Student: The target is the co-chaperone DjlA N-terminal domain-containing protein from Chitinophagaceae.

Target sequence: MRSFYNQATPTLTPIAPFSYVPSNEHAAWFAIAYTIACINGDISEEARKTFCKLITSKSFFSGHQTLDYFFELKKISDLLPPKEIIRAAARLINPENAPTLFCIIVEILLTKGYLTRKEENLLDYLSLRLALDDNLTDKITEVLLIKNKGNWIS

Starting minibinder: RRRRRRRRFRELIEDLNDDEIDFLIDLMKYLIKRFKRRRRNGDYDDDDFPDAKESIEFLRFLAVYYGNERAREALRAL

Tutor: All structures and outcomes here are computed predictions, with nothing measured in a lab.

Student: What does D19N do in the binder?

Tutor: It brings a large predicted gain and becomes the incumbent. Asp19, on the binder's second helix, sits near the target's like-charged Asp42. Asparagine instead packs against Asp42 and hydrogen-bonds to the backbone of target Ile43. Keeping the size while shedding the charge probably relieves repulsion.

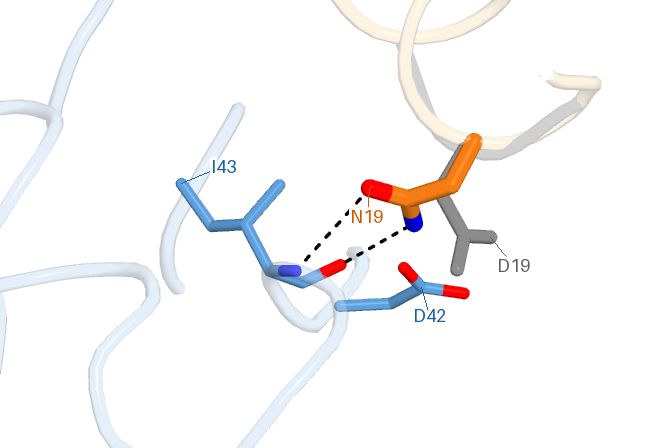
D19N beside target Asp42 and Ile43, with the old side chain gray, the new one orange and target residues blue. Here and below, any dashes link polar atoms that lie close in one sampled model; the text follows the consensus of the predictions, so the two can differ.

Student: And Y30D, further along that helix?

Tutor: A predicted loss, so it is dropped. The binder's Tyr30 lies across target Cys52, Lys53 and Thr56, whereas the short aspartate keeps only Thr56. The lost packing may be the cost in this mutant.

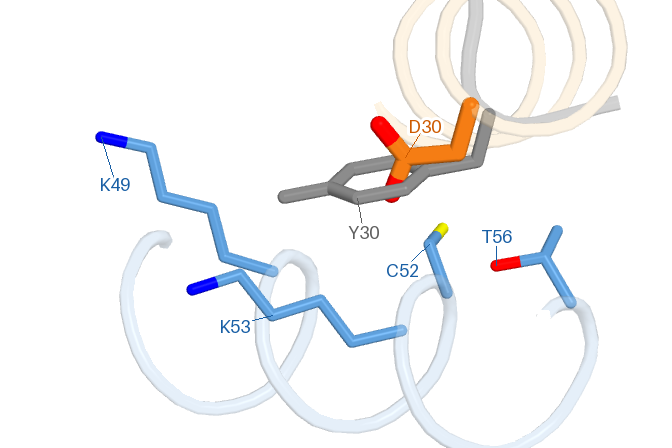
Y30D with target Cys52, Lys53 and Thr56.

Student: What about F23M+L27F+Y30M?

Tutor: The predicted loss is large. The binder's Phe23 nestles among target Phe30, Tyr34, Ile43, Arg48, Phe51, Cys52 and Phe70; methionine retains only Tyr34, Arg48 and Phe51. Binder Phe27 reaches target Ile55 and Thr56 but leaves Leu67, and Met30 gives up Thr56. I suspect the poorly filled aromatic pocket, though the edits cannot be separated.

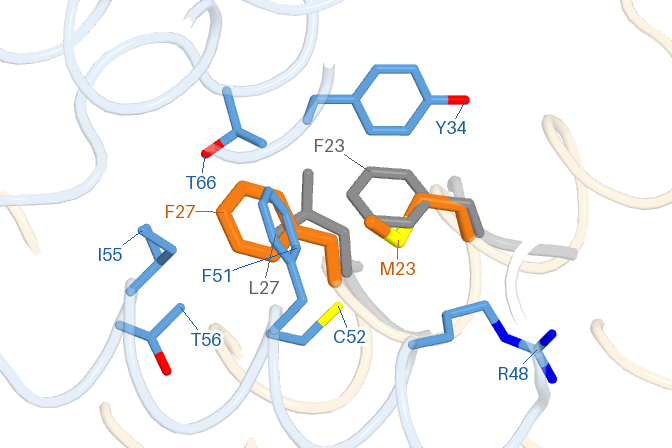
F23M and L27F with target Tyr34, Arg48, Phe51, Cys52 and Ile55.

Student: How does L24K+D26E+P50D fare?

Tutor: It also suffers a large predicted loss. The binder's Leu24 rests on target Phe70 and Phe71, while lysine keeps only Phe70 and brings charge to a greasy surface. Binder Glu26 touches more of the target but lacks Asp26's salt bridge to Arg48. Either could hurt. Position 50 has no stable contact before or after.

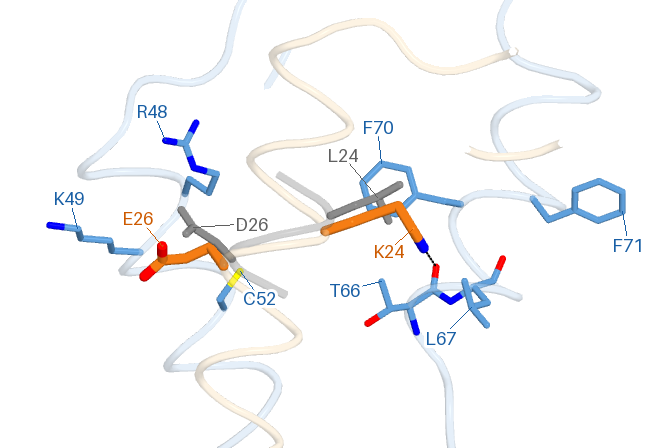
D26E and L24K with target Arg48, Lys49, Phe70 and Phe71.

Student: What happens with L31A?

Tutor: The prediction hardly moves, and the incumbent stays. Binder Leu31 packs against target Thr56, Thr66 and Leu67, while alanine just grazes Thr56. That packing appears dispensable.

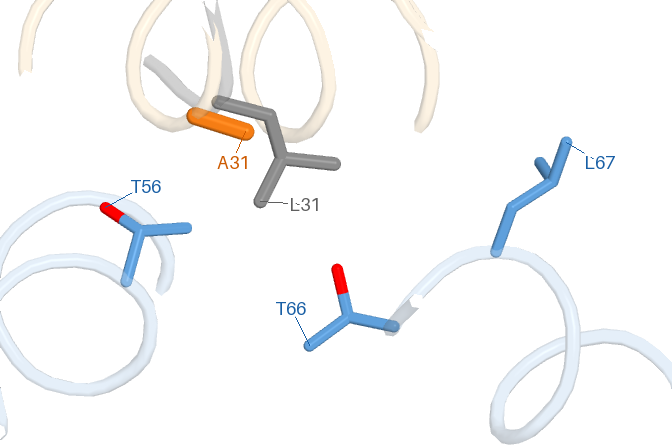
L31A with target Thr56, Thr66 and Leu67.

Student: And Y30D+D47A?

Tutor: This comes out as a predicted loss. Binder Asp30 again gives up target Cys52 and Lys53, and Ala47, on the third helix, loosens the contact with target Gly63. Y30D alone loses too, so D47A need not be to blame.

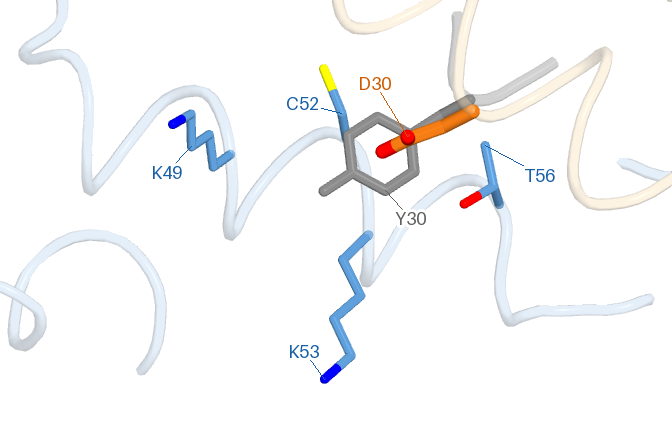
Y30D with target Lys49, Cys52, Lys53 and Thr56.

Student: What does D51T do on that third helix?

Tutor: It makes no appreciable predicted difference and is not kept. The binder's Asp51 hydrogen-bonds to target Thr66. Threonine bonds to the backbone of target Gly63 instead, while its own backbone bonds to Gln65. This looks like an even trade along the target's loop.

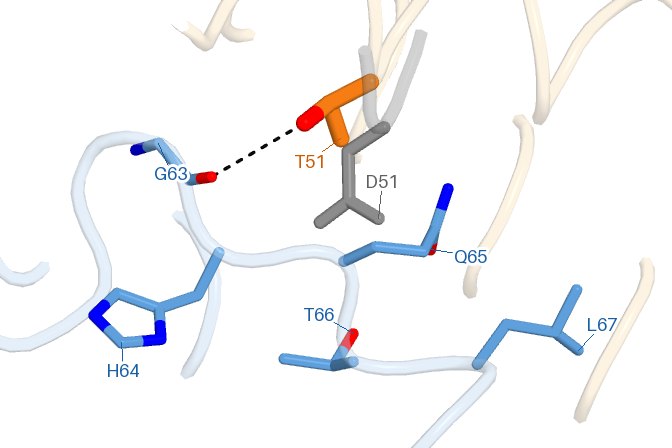
D51T with target Gly63, Gln65 and Thr66.

Student: How about D22L+L27V?

Tutor: That pair gives a large predicted loss. Binder Leu22 packs against target Arg48, which Asp22 only brushes. But where binder Leu27 spans target Phe30, Cys52, Thr66 and Leu67, valine misses Phe30 and Leu67. It may be too short, though removing an acid near Arg48 could also matter.

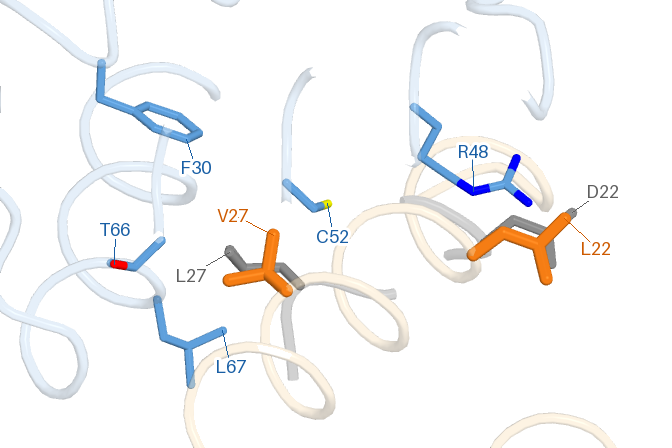
L27V and D22L with target Phe30, Arg48, Cys52 and Leu67.

Student: And Y30R+P50S?

Tutor: The result is a predicted loss. Binder Arg30 touches target Cys52, Lys53 and Thr56 just as tyrosine does, and Ser50 merely skims target Gln65. The contacts offer little explanation, although a positive charge beside Lys53 could be unwelcome.

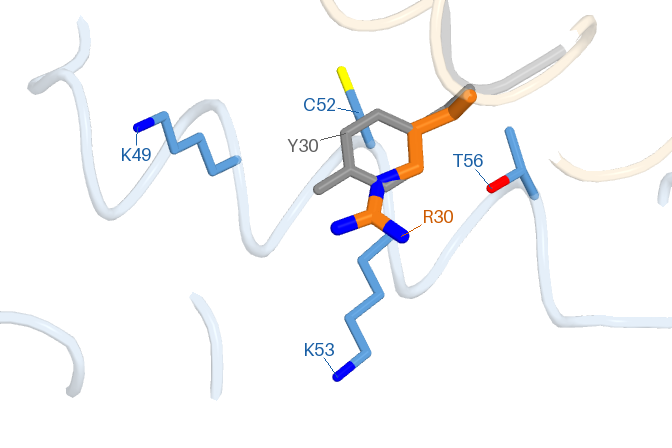
Y30R with target Cys52, Lys53 and Thr56.

Student: What does N19W do?

Tutor: It produces a predicted loss. Tryptophan keeps the binder's contact with target Asp42 and its hydrogen bond to the Ile43 backbone, and adds packing on Tyr34, Cys38, Ile43 and Arg48. However, binder Phe23 loses Ile43, so the big ring may crowd its neighbor. More contact is no guarantee of a better design.

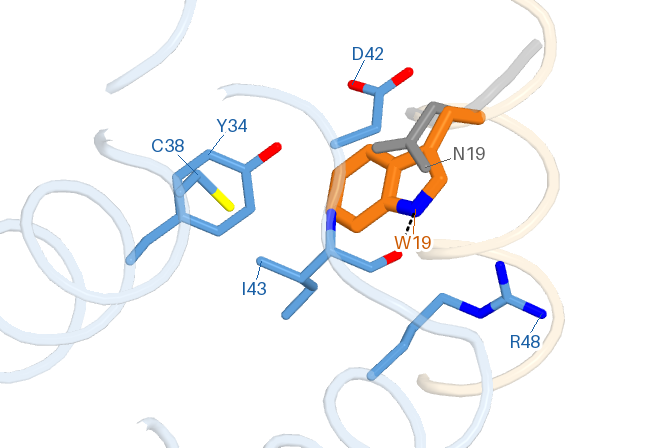
N19W with target Tyr34, Cys38, Asp42, Ile43 and Arg48.

Student: What about E20V+R34M?

Tutor: Another predicted loss. Binder Glu20 lies on target Phe70 and forms a salt bridge with Lys74; valine keeps only Phe70. Binder Met34 packs on target Thr56 as arginine does, but cannot offer arginine's hydrogen bonds. Either edit could be responsible.

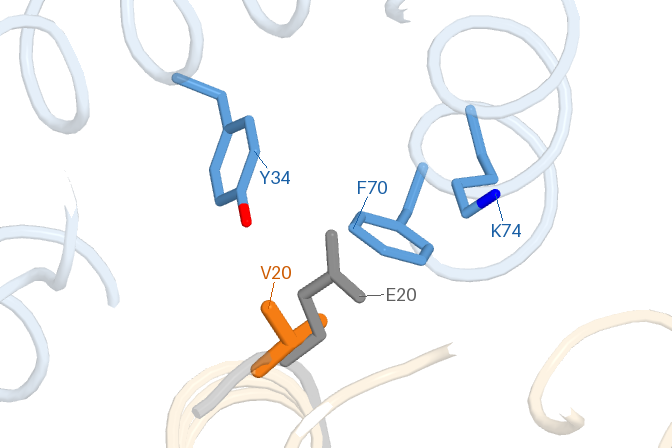
E20V with target Phe70 and Lys74.

Student: And L27I+R34K+P50Q?

Tutor: Here the predicted loss is large. Binder Ile27 holds target Phe30 and Cys52 but loses Thr66 and Leu67. Lys34 only brushes target Thr56, Phe61 and Ser62, and Gln50 finds no lasting partner. Every replacement of Leu27 so far accompanies a large loss, suggesting its shape matters, but none is tested alone.

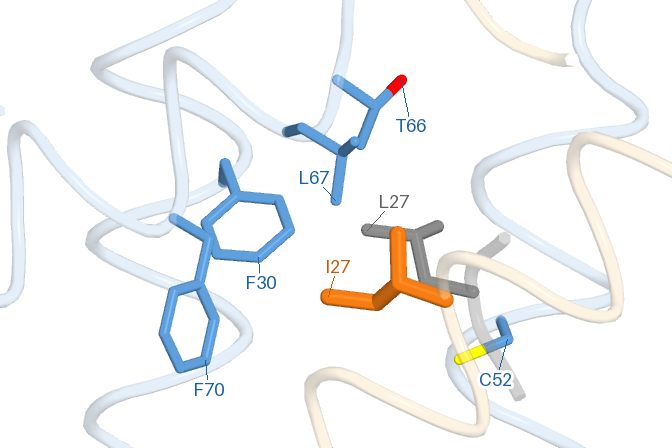
L27I with target Phe30, Cys52, Thr66 and Leu67.

Student: How does D48E+F58Q turn out?

Tutor: It is a predicted loss. Both edits lie on the binder's third helix. Glu48 keeps Asp48's hydrogen bond to target Ser62 but loses the one to the Gly63 backbone. Gln58 abandons Phe58's packing on target Phe71 and barely reaches Leu67. A looser hold on either the loop or the hydrophobic patch could explain it.

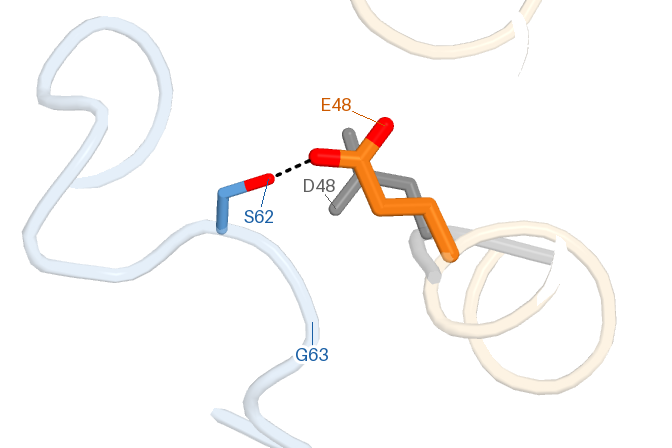
D48E with target Ser62 and Gly63.

Student: What comes of L12I+D47L?

Tutor: The prediction is essentially level, so neither edit is kept. On the binder's first helix, Ile12 packs against target Phe71 as leucine does. Leu47 has only a faint contact with target Gly63, suggesting that Asp47's closer packing counts for little.

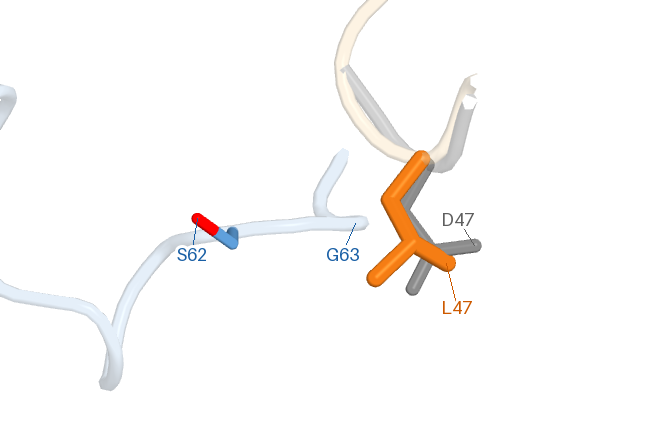
D47L with target Ser62 and Gly63.

Student: And N17K+E20K+L31H?

Tutor: Again there is no real predicted change. Binder Lys17 loses a marginal contact with target Asp42, and Lys20 swaps the salt bridge to target Lys74 for a hydrogen bond to Tyr34. Binder His31 leaves target Leu67 but hydrogen-bonds to Gln65 and Thr66. The effects may cancel, or the salt bridge may be nonessential.

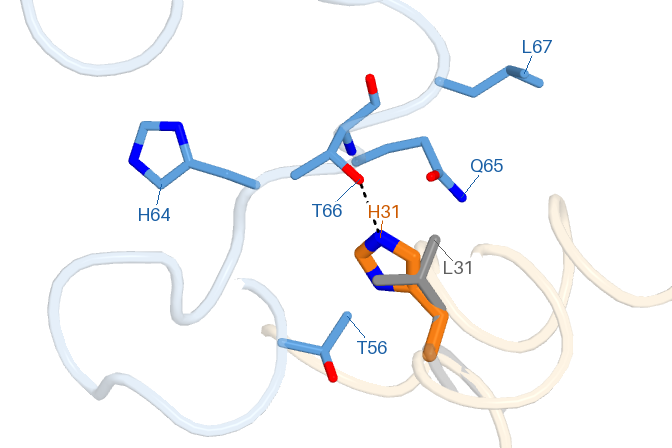
L31H with target Thr56, Gln65, Thr66 and Leu67.

Student: What about L12Q+D51V?

Tutor: A predicted gain makes this mutant the incumbent, carrying both edits alongside D19N. Binder Gln12 still packs on target Phe71. Val51 gives up aspartate's hydrogen bonds to target Thr66, but lies against Gly63, His64 and Gln65, with its backbone bonding to Gln65. A compact nonpolar group may suit this loop, though neither edit is isolated.

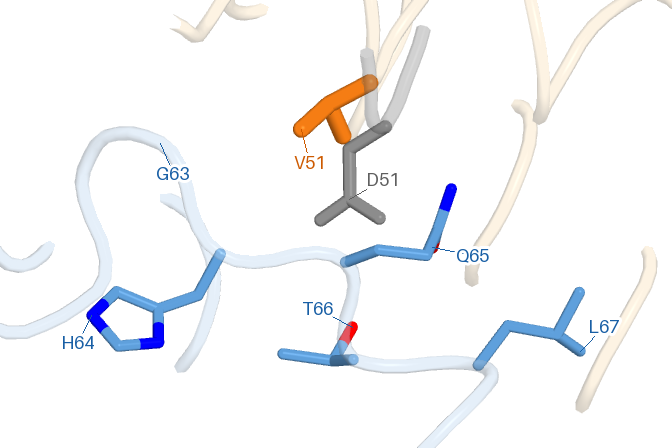
D51V with target Gly63, His64, Gln65 and Thr66.

Student: And R8Y+L24I+Y30D?

Tutor: This yields a predicted gain, and all its edits join the incumbent. Binder Arg8 has no stable contact, whereas Tyr8 packs on target Phe71. Nearby, binder Phe9 picks up target Leu67 and Phe71, and Arg5 pairs with Asp68. Ile24 preserves leucine's contacts with target Leu67, Phe70 and Phe71.

Binder Asp30 now packs on target Cys52 and Thr56 and hydrogen-bonds to the Lys53 backbone. Since Y30D loses in the earlier setting, either its effect depends on context or the other edits outweigh it, perhaps by engaging the first helix.

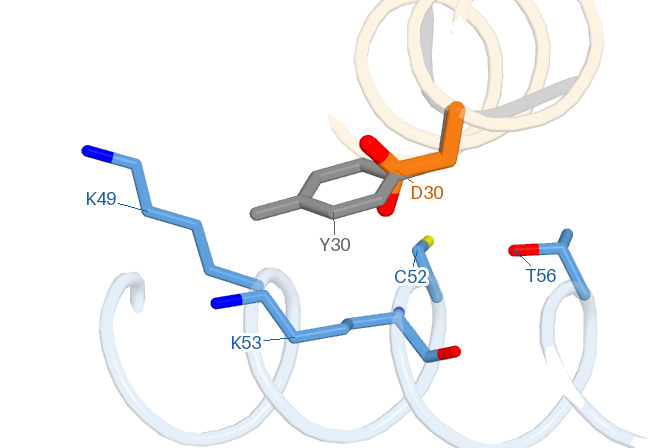
Y30D with target Cys52, Lys53 and Thr56.

Student: What does E20W+R37N+D47N do?

Tutor: It causes a large predicted loss. Binder Trp20 adds target Tyr34 to its packing on Phe70 and Lys74, but forfeits the salt bridge. Asn37 loses a slight contact with target Ser57, while Asn47 settles closer to Gly63. The binder's Arg5, Tyr8 and Phe9 also lose contacts, so a shifted first helix may contribute.

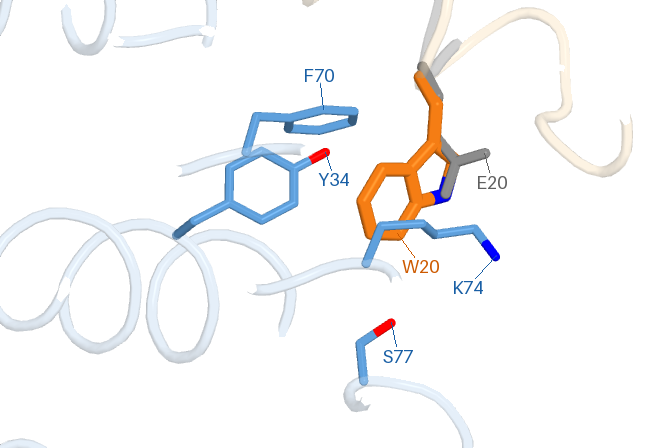
E20W with target Tyr34, Phe70 and Lys74.

Student: Which design is best overall?

Tutor: The incumbent with R8Y+L12Q+D19N+L24I+Y30D+D51V. It shows a large predicted gain over the start, and its interface is modelled with confidence.

Final sequence: RRRRRRRYFREQIEDLNDNEIDFIIDLMKDLIKRFKRRRRNGDYDDDDFPVAKESIEFLRFLAVYYGNERAREALRAL

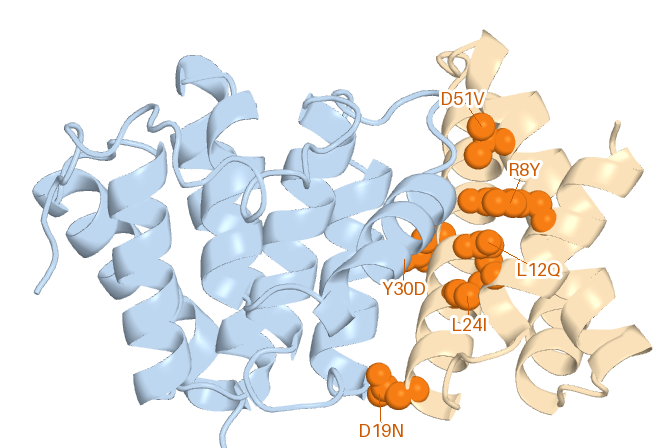
The final complex, with the target pale blue, the binder pale orange and side chains that differ from the start as orange spheres.

Student: So what does this target want from a binder?

Tutor: The predictions favor a hydrophobic center on the binder's second helix: Phe23 in the aromatic pocket of target Phe30, Tyr34, Phe51 and Phe70, Leu27 against Cys52, Thr66 and Leu67, and leucine or isoleucine at 24 over Phe70 and Phe71. Binder Tyr8, Phe9 and Phe58 extend the cover over target Leu67 and Phe71.

At the edges, the clearest preference is a small, neutral asparagine at binder position 19, beside target Asp42. The best design also pairs binder Asp26 with target Arg48 and Glu20 with Lys74, while binder Arg34, Asp48 and Val51 hold the loop from target Phe61 to Gln65. Binder positions 12, 31 and 47 seem tolerant, and position 30 may depend on context.

The predictions argue against an acid or a bulky ring at binder position 19. With less certainty, because those edits come in groups, they also disfavor a charge at 24 and any reshaping of Phe23 or Leu27.